Nanobody mutations at an interface with LptB

The starting design was a nanobody that sat with its CDR3 loop against a largely hydrophobic patch of LptB, the ATP-binding protein of the lipopolysaccharide export system.

Target sequence: MNESIVEFEGVYKKFGDKEVFKDLNINIPKGKIVGLLGPNGSGKTTMIKMINGLTQCDKGKVKINGLKPSVKTKEIISYLPDRNHLNEDMRVKEVLKFFSDFYKDFDMKKAKDMIKNLNLDINEKIKSMSKGTKEKVALILVMSRNVKLYILDEPIGGVDPASRAYIIKTILKNYNEDSTLLISTHLINEIENICDEVIIISNGKIILKGEVDDIRENKGMSIDALFKEEFKC

Starting nanobody: QVQLQESGGGLVQPGGSLRLSCAASGDVFSIYQMGWYRQSPGKQRELVATITSDGRTDHVYSVKGRFTISRENAKNAWYLQMNSLKPEDTGVYYCHALLYLGIESWGQGTQVTVSS

Co-folded model of the target and the binder:
């Protein structure tokens, strides 16, 4: 039985003269909440794009549930990118219907429950919403799918501090409990208590990987404190 | 919804060139990334090149220096210029649009055959 949902084996990636990855090796376990942590520019978004089949490595292998990234692997992934562009002319209810028609695994009841719990107006047009409200709608769409891998790129980075707890709670309540949740963020203190494991990446290299409880015990400090010490911030 | 139509495929000798075109219609404002994929006989569909709405391009290693993706926003179209074609480039080429939150649209495909 393969215990990993994502495997990178000897992965290289370069954009022009910029080397993003040099011999990157990493596994992401099945059925866990995994924090992908690191400073901006560390390679987090490129890694996520490779998992989603939106870019390819130059050398090495990337496997998603044992398969190369493909149309088939995209069917088991629900992805919240760092920036998204919802159709500004649609109302929330129309966006929900569009996603329900497109994705067979979309759970409309779950989506409507999240709309209610986040105090959103199902009849409102996307263009009338603040940036933070648009991010909440995007999160609802992603979390309303029933998939094996949820990938959330900076889900709380654009959200005011008062709303972050609600966003995290919404994520935890609504993901498929047997699935893997990969959360990419620089806001480590906000998510480290919900993660089973963390991966800290810098300059395309894995600095630290392991179970949160083991790391805290062995190092005698929080993940956030470790990050600040490592990167002098 | 977004509808995509490819054109420009055909038969060409090794070392030759082809230019593929993709025309998009429908809700084209939702397109966040445009691209080309190909499927060789007996293989899965694979990425060839992408271009974002802000113009950033990426090409897979096997086609770098030979293929160039470009776009023409006024026409809601994008292109794949394929130079120095090799037999291993043979396959069905699909234009691809990535819409927000992972929704994708695909063309019907256009056959490219590189044979002496």
């Amino acid at each position: 039985m393969n215990e990993s949902i994502v495997e990178f084996e000897g992965v290289y990636k370069k954009f022009g003269d910029k080397e993003v990855f040099k011999d990157l090796n990493i596994n992401i376990p099945k059925g866990k909440i995994v924090g992908l942590l690191g400073p901006n520019g560390s390679g987090k978004t490129t890694m996520i794009k490779m998992i989603n089949g939106l870019t390819q490595c130059d050398k090495g292998k990337v496997k998603i549930n044992g398969l190369k990234p493909s149309v088939k692997t995209k069917e088991i992934i629900s992805y919240l990118p760092d920036r998204n562009h919802l159709n500004e002319d649609m109302r929330v209810k129309e966006v929900l219907k569009f996603f329900s028609d497109f994705y067979k695994d979309f759970d409309m009841k779950k989506a409507k429950d999240m709309i209610k719990n986040l105090n959103l107006d199902i009849n409102e047009k996307i263009k009338s919403m603040s940036k933070g409200t648009k991010e909440k709608v995007a999160l609802i769409l992603v979390m309303s799918r029933n998939v094996k891998l949820y990938i959330l790129d900076e889900p709380i980075g654009g959200v005011d501090p008062a709303s972050r707890a609600y966003i995290i709670k919404t994520i935890l309540k609504n993901y498929n409990e047997d699935s893997t949740l990969l959360i990419s963020t620089h806001l480590i203190n906000e998510i480290e208590n919900i993660c089973d494991e963390v991966i800290i990446i810098s300059n395309g290299k894995i600095i630290l990987k392991g179970e949160v409880d083991d790391i805290r015990e062995n190092k005698g400090m929080s993940i956030d404190a470790l990050f600040k010490e490592e990167f002098k911030c | 919804q977004v509808q995509l139509q490819e054109s420009g495929g055909g038969l060409v000798q090794p070392g030759g060139s082809l230019r593929l075109s993709c025309a998009a219609s429908g809700d084209v404002f939702s397109i966040y990334q445009m691209g080309w994929y190909r499927q060789s006989p007996g293989k899965q569909r694979e990425l060839v090149a992408t271009i974002t709405s802000d113009g950033r391009t990426d090409h897979v290693y096997s086609v770098k220096g030979r293929f160039t993706i470009s776009r023409e926003n006024a026409k809601n179209a994008w292109y794949l210029q394929m130079n120095s074609l090799k037999p291993e480039d043979t396959g069905v080429y699909y234009c691809h649009a990535l819409l927000y939150l992972g929704i994708e649209s695909w063309g019907q495909g256009t056959q490219v055959t590189v044979s002496s």

Binder residues Tyr100, Leu101 and Ile103 gathered around target Phe99, while binder Asp58 and Glu104 formed salt bridges with target Lys13 and Lys74, respectively. Numbering is sequential along each chain, without an antibody scheme. Every structure and binding outcome here came from computation, and none was measured.

(1) The first candidate had proline in place of binder Ile103, which lay against target Phe98, Phe99, Phe102 and Tyr103 and made a backbone hydrogen bond to that tyrosine. Assessed against the target, it gained predicted affinity and was carried forward. Proline lost the hydrogen bond but kept the aromatic contacts, and binder Tyr32 and Leu99 newly met target Pro81 and Phe98, respectively. Its ring may have fixed the loop in a favorable shape.

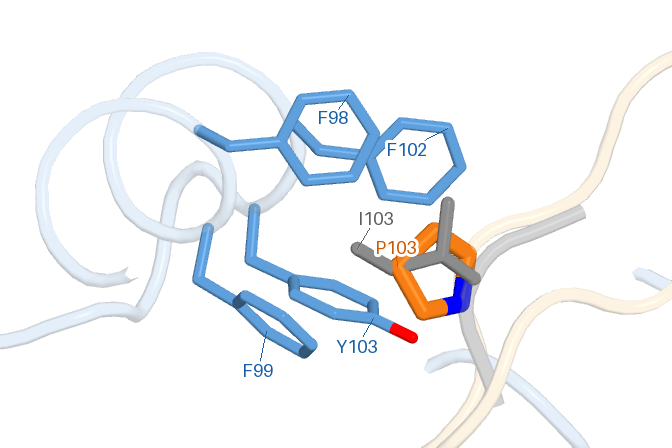
Binder Ile103 (gray) and its proline replacement (orange), with target Phe98, Phe99, Phe102 and Tyr103 (blue). Throughout, dashed lines are the polar contacts of just the one model drawn; the text goes by what most predictions agree on, which may be fewer bonds.

(2) Methionine went in place of binder Pro103, against the same aromatic cluster. Introduced into the best design so far, it produced a loss in predicted binding. No reliable pose emerged, but a flexible side chain would plausibly give up proline's restraint on the backbone.

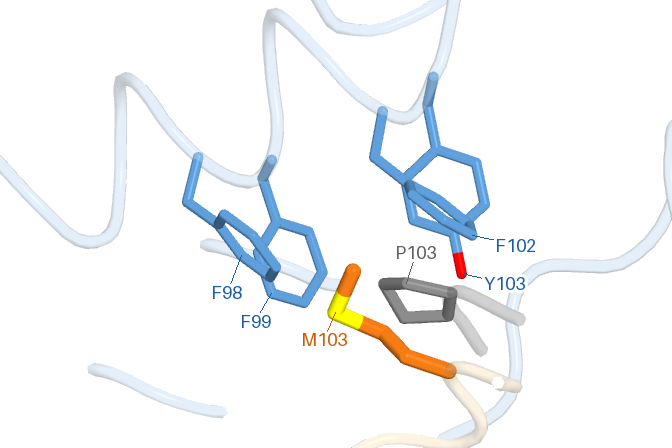
Methionine in place of Pro103, with target Phe98, Phe99, Phe102 and Tyr103.

(3) In CDR1, lysine went in place of Phe29, which only grazed target His85. This candidate was predicted to bind worse. It could not be placed with confidence, and so marginal a contact did not explain the loss.

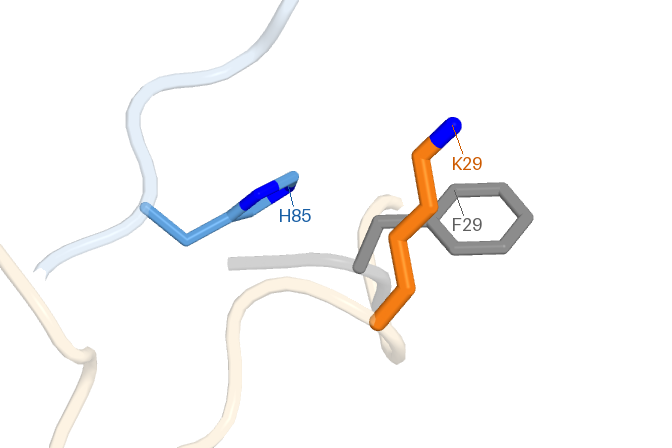
Lysine in place of Phe29, with target His85.

(4) Phenylalanine was tried in place of binder Leu101, which occupied a pocket formed by target Leu80, Pro81, Phe99, Ala138, Leu141 and Val142. Predicted affinity went sharply down. The pose was uncertain, but the rigid ring was probably a poor fit for a pocket that accommodated leucine.

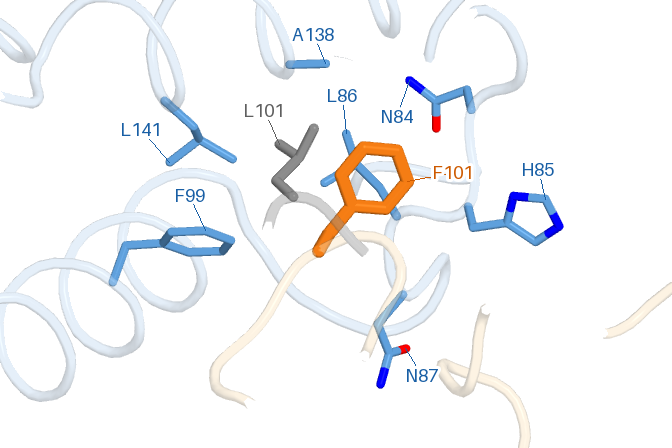
Phenylalanine in place of Leu101, overlaid on the earlier pose, with target Phe99, Ala138 and Leu141.

(5) In CDR2, glutamate went in place of Asp54, which had no consistent target contact. The candidate showed essentially no change in computed affinity and was not kept. The longer side chain formed a salt bridge with target Arg83, whose benefit may have been offset by the cost of shedding water and losing mobility.

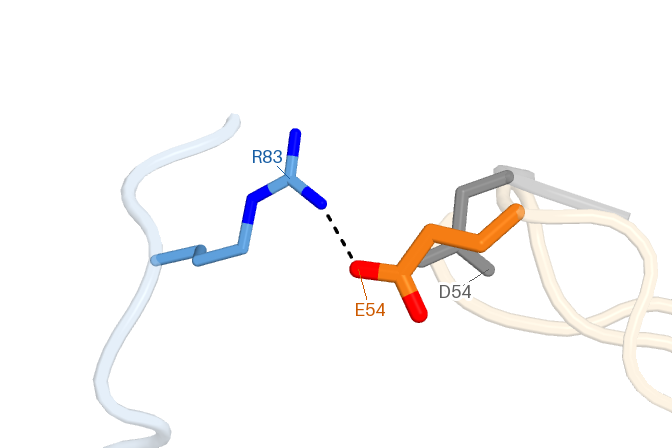
Glutamate in place of Asp54, with target Arg83.

(6) Leucine went in place of binder Pro103 at the target's aromatic cluster. In the best design so far, it produced a large loss in predicted binding and left no dependable pose. With isoleucine, methionine and leucine all trailing proline, backbone shape seemed to matter more here than hydrophobic bulk.

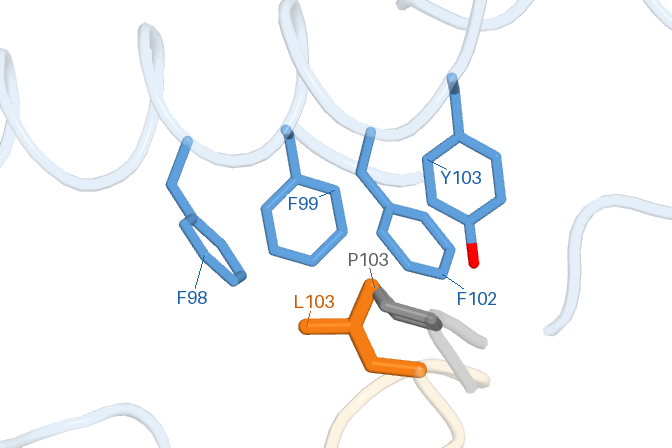
Leucine in place of Pro103, with target Phe98, Phe99, Phe102 and Tyr103.

(7) Tryptophan was put in place of binder Gly102, whose backbone hydrogen-bonded to target Tyr103. The candidate was expected to bind worse, and its position on the target was unresolved. Adding a side chain may have disturbed the turn that presented this bond.

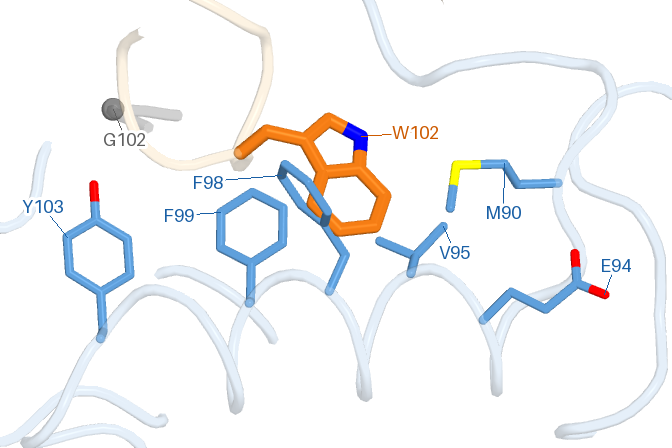
Tryptophan in place of Gly102, overlaid on the earlier pose, with target Met90, Phe98, Phe99 and Tyr103.

(8) The next candidate had methionine in place of binder Gly102, at the same backbone contact with target Tyr103. Modelled affinity fell, and no clear pose was found. A slimmer, more flexible side chain apparently could not stand in for glycine either.

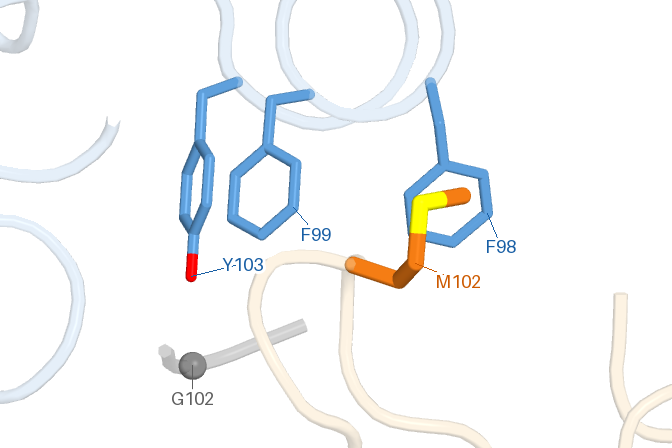
Methionine in place of Gly102, overlaid on the earlier pose, with target Phe98, Phe99 and Tyr103.

(9) Alanine went in place of binder Tyr100, which by then rested against target Pro81, Arg83, Asn84, His85, Leu86 and Ala138. Evaluated against the target, the candidate showed a large loss in predicted affinity. No trustworthy pose remained, probably because a methyl group could not cover the target loop as the aromatic ring had.

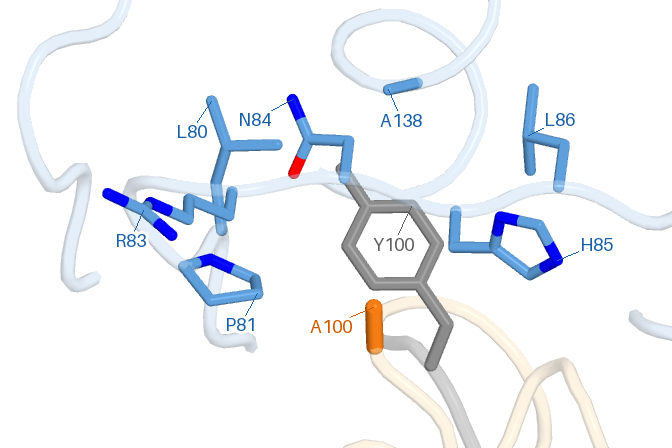
Alanine in place of Tyr100, with target Pro81, Arg83 to Leu86, and Ala138.

(10) Aspartate was tried in place of binder Gly102, the backbone partner of target Tyr103. Added to the best design so far, it caused a large drop in computed binding. The pose was unresolved, but a charge beside the target's aromatic rings may have compounded the loss of glycine.

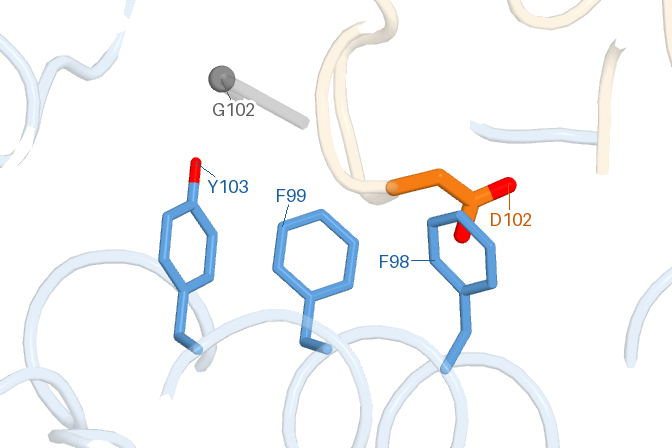
Aspartate in place of Gly102, overlaid on the earlier pose, with target Phe98, Phe99 and Tyr103.

(11) Alanine in place of binder Gly102 added just a methyl group beside the bond to target Tyr103. This candidate was predicted to bind far worse and had no reliable pose. Because alanine cost more than tryptophan or methionine, size alone could not explain the series. The loop more likely needed backbone angles that only glycine adopts easily.

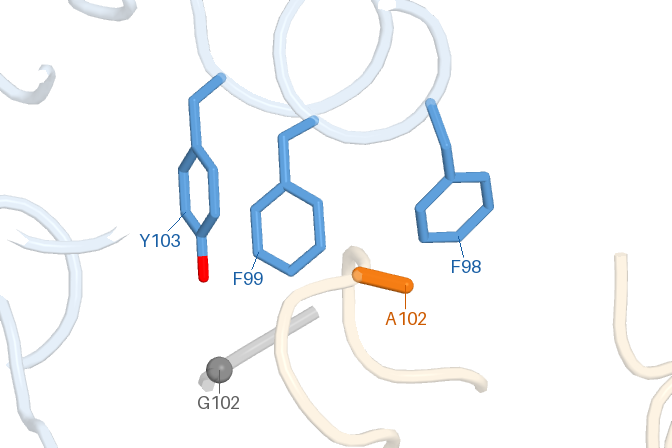
Alanine in place of Gly102, overlaid on the earlier pose, with target Phe98, Phe99 and Tyr103.

(12) In CDR1, phenylalanine went in place of Tyr32, which leaned on target Pro81 and His85. Predicted affinity stayed about level, and tyrosine was retained. Phenylalanine made the same contacts, suggesting that the hydroxyl contributed little.

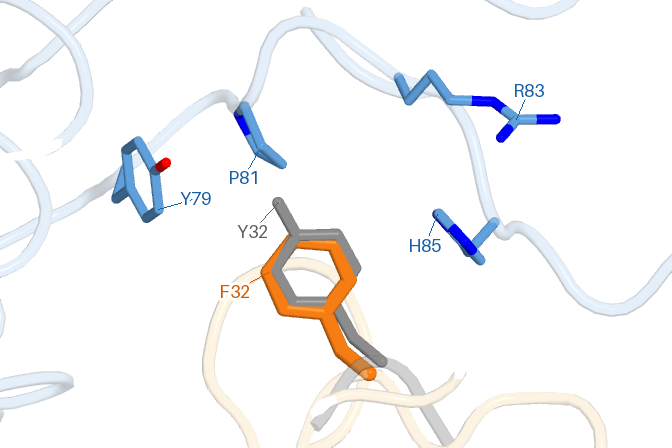
Phenylalanine in place of Tyr32, with target Tyr79, Pro81, Arg83 and His85.

(13) Histidine was then put in place of binder Tyr32, against target Pro81 and His85. The result was a large loss in modelled affinity, with no settled pose. The site appeared to prefer a six-membered, more hydrophobic ring to the smaller, polar imidazole.

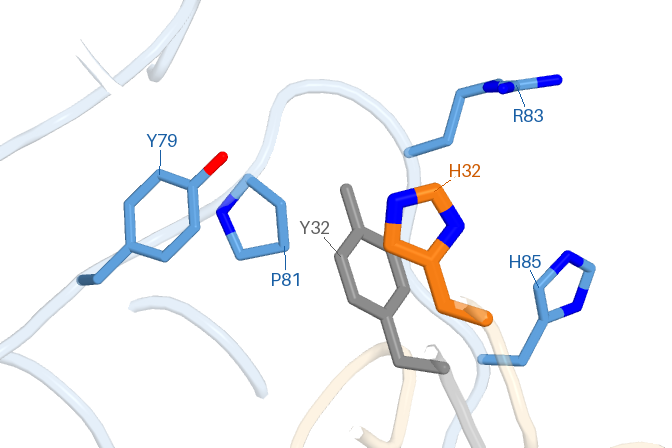
Histidine in place of Tyr32, with target Tyr79, Pro81, Arg83 and His85.

(14) In CDR3, tyrosine went in place of Leu98, which touched target Leu54. Introduced into the best design so far, it produced a large gain in predicted binding and was carried forward with Pro103. Tyrosine still met target Leu54, while binder Phe29 gained contact with target Leu86 and binder Leu99 left target Phe98. The broader ring may have seated the loops better, although these modest shifts did not fully explain the gain.

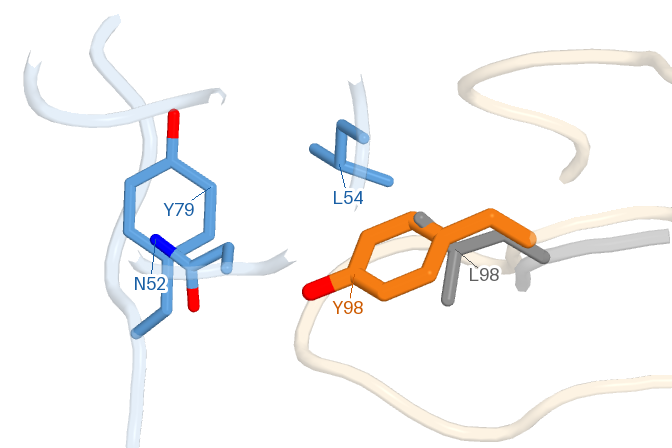
Tyrosine in place of Leu98, with target Asn52, Leu54 and Tyr79.

(15) Leucine went in place of binder Gln33, which lay against target Leu54 and hydrogen-bonded to its backbone. The candidate was predicted to bind far worse. Leucine kept the packing but lost the bond, and binder Phe29 lost both a backbone hydrogen bond to target His85 and its contact with target Leu86. The glutamine amide had probably helped anchor CDR1.

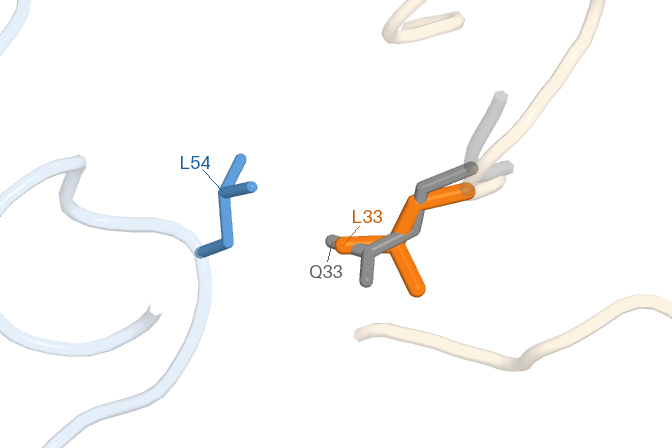
Leucine in place of Gln33, with target Leu54.

(16) Valine was tried in place of binder Leu101, which sat among target Leu80, Phe99, Ala138, Leu141 and Val142. Computed affinity went down. Valine lost target Leu80, Ala138 and Val142, touching Asn84 and Leu86 instead. Binder Phe29 lost its hold on the target, and binder Tyr32 shifted from target Pro81 to Lys49. Other new contacts did not compensate, probably because the shorter side chain left the pocket underfilled.

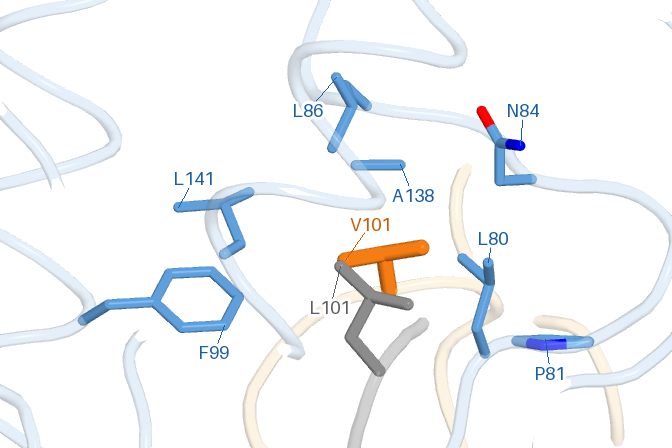
Valine in place of Leu101, with target Leu80, Asn84, Leu86, Phe99, Ala138 and Leu141.

The best design overall carried tyrosine in place of Leu98 and proline in place of Ile103. It was predicted to bind far better than the starting design, through an interface modelled with moderate confidence.

Final nanobody: QVQLQESGGGLVQPGGSLRLSCAASGDVFSIYQMGWYRQSPGKQRELVATITSDGRTDHVYSVKGRFTISRENAKNAWYLQMNSLKPEDTGVYYCHAYLYLGPESWGQGTQVTVSS

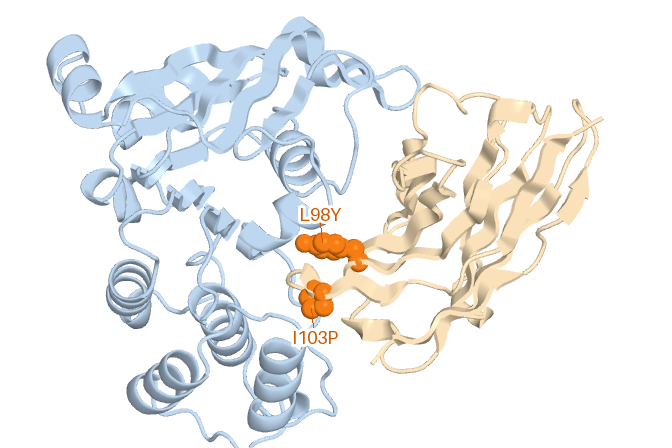
The final complex, with LptB pale blue, the nanobody pale orange, and its Tyr98 and Pro103 side chains as orange spheres.

Against this target, the predictions favored a precisely shaped CDR3. Binder Tyr98 lay on target Leu54, and binder Tyr100 spread its ring along the target loop around His85. Leucine at binder position 101 suited the hydrophobic pocket better than valine or phenylalanine, and binder Gly102 and Pro103 fitted the loop to the target's aromatic cluster. In CDR1, they favored phenylalanine over lysine at 29, tyrosine or phenylalanine at 32, and a hydrogen-bonding glutamine at 33. The salt bridges from binder Asp58 and Glu104 persisted but went untested, and an added one to target Arg83 brought no predicted benefit. The predictions argued against adding a side chain at binder position 102, replacing Pro103 with a flexible residue, resizing Leu101, removing the ring of Tyr100, putting histidine at 32, or trading the Gln33 amide for purely hydrophobic contact.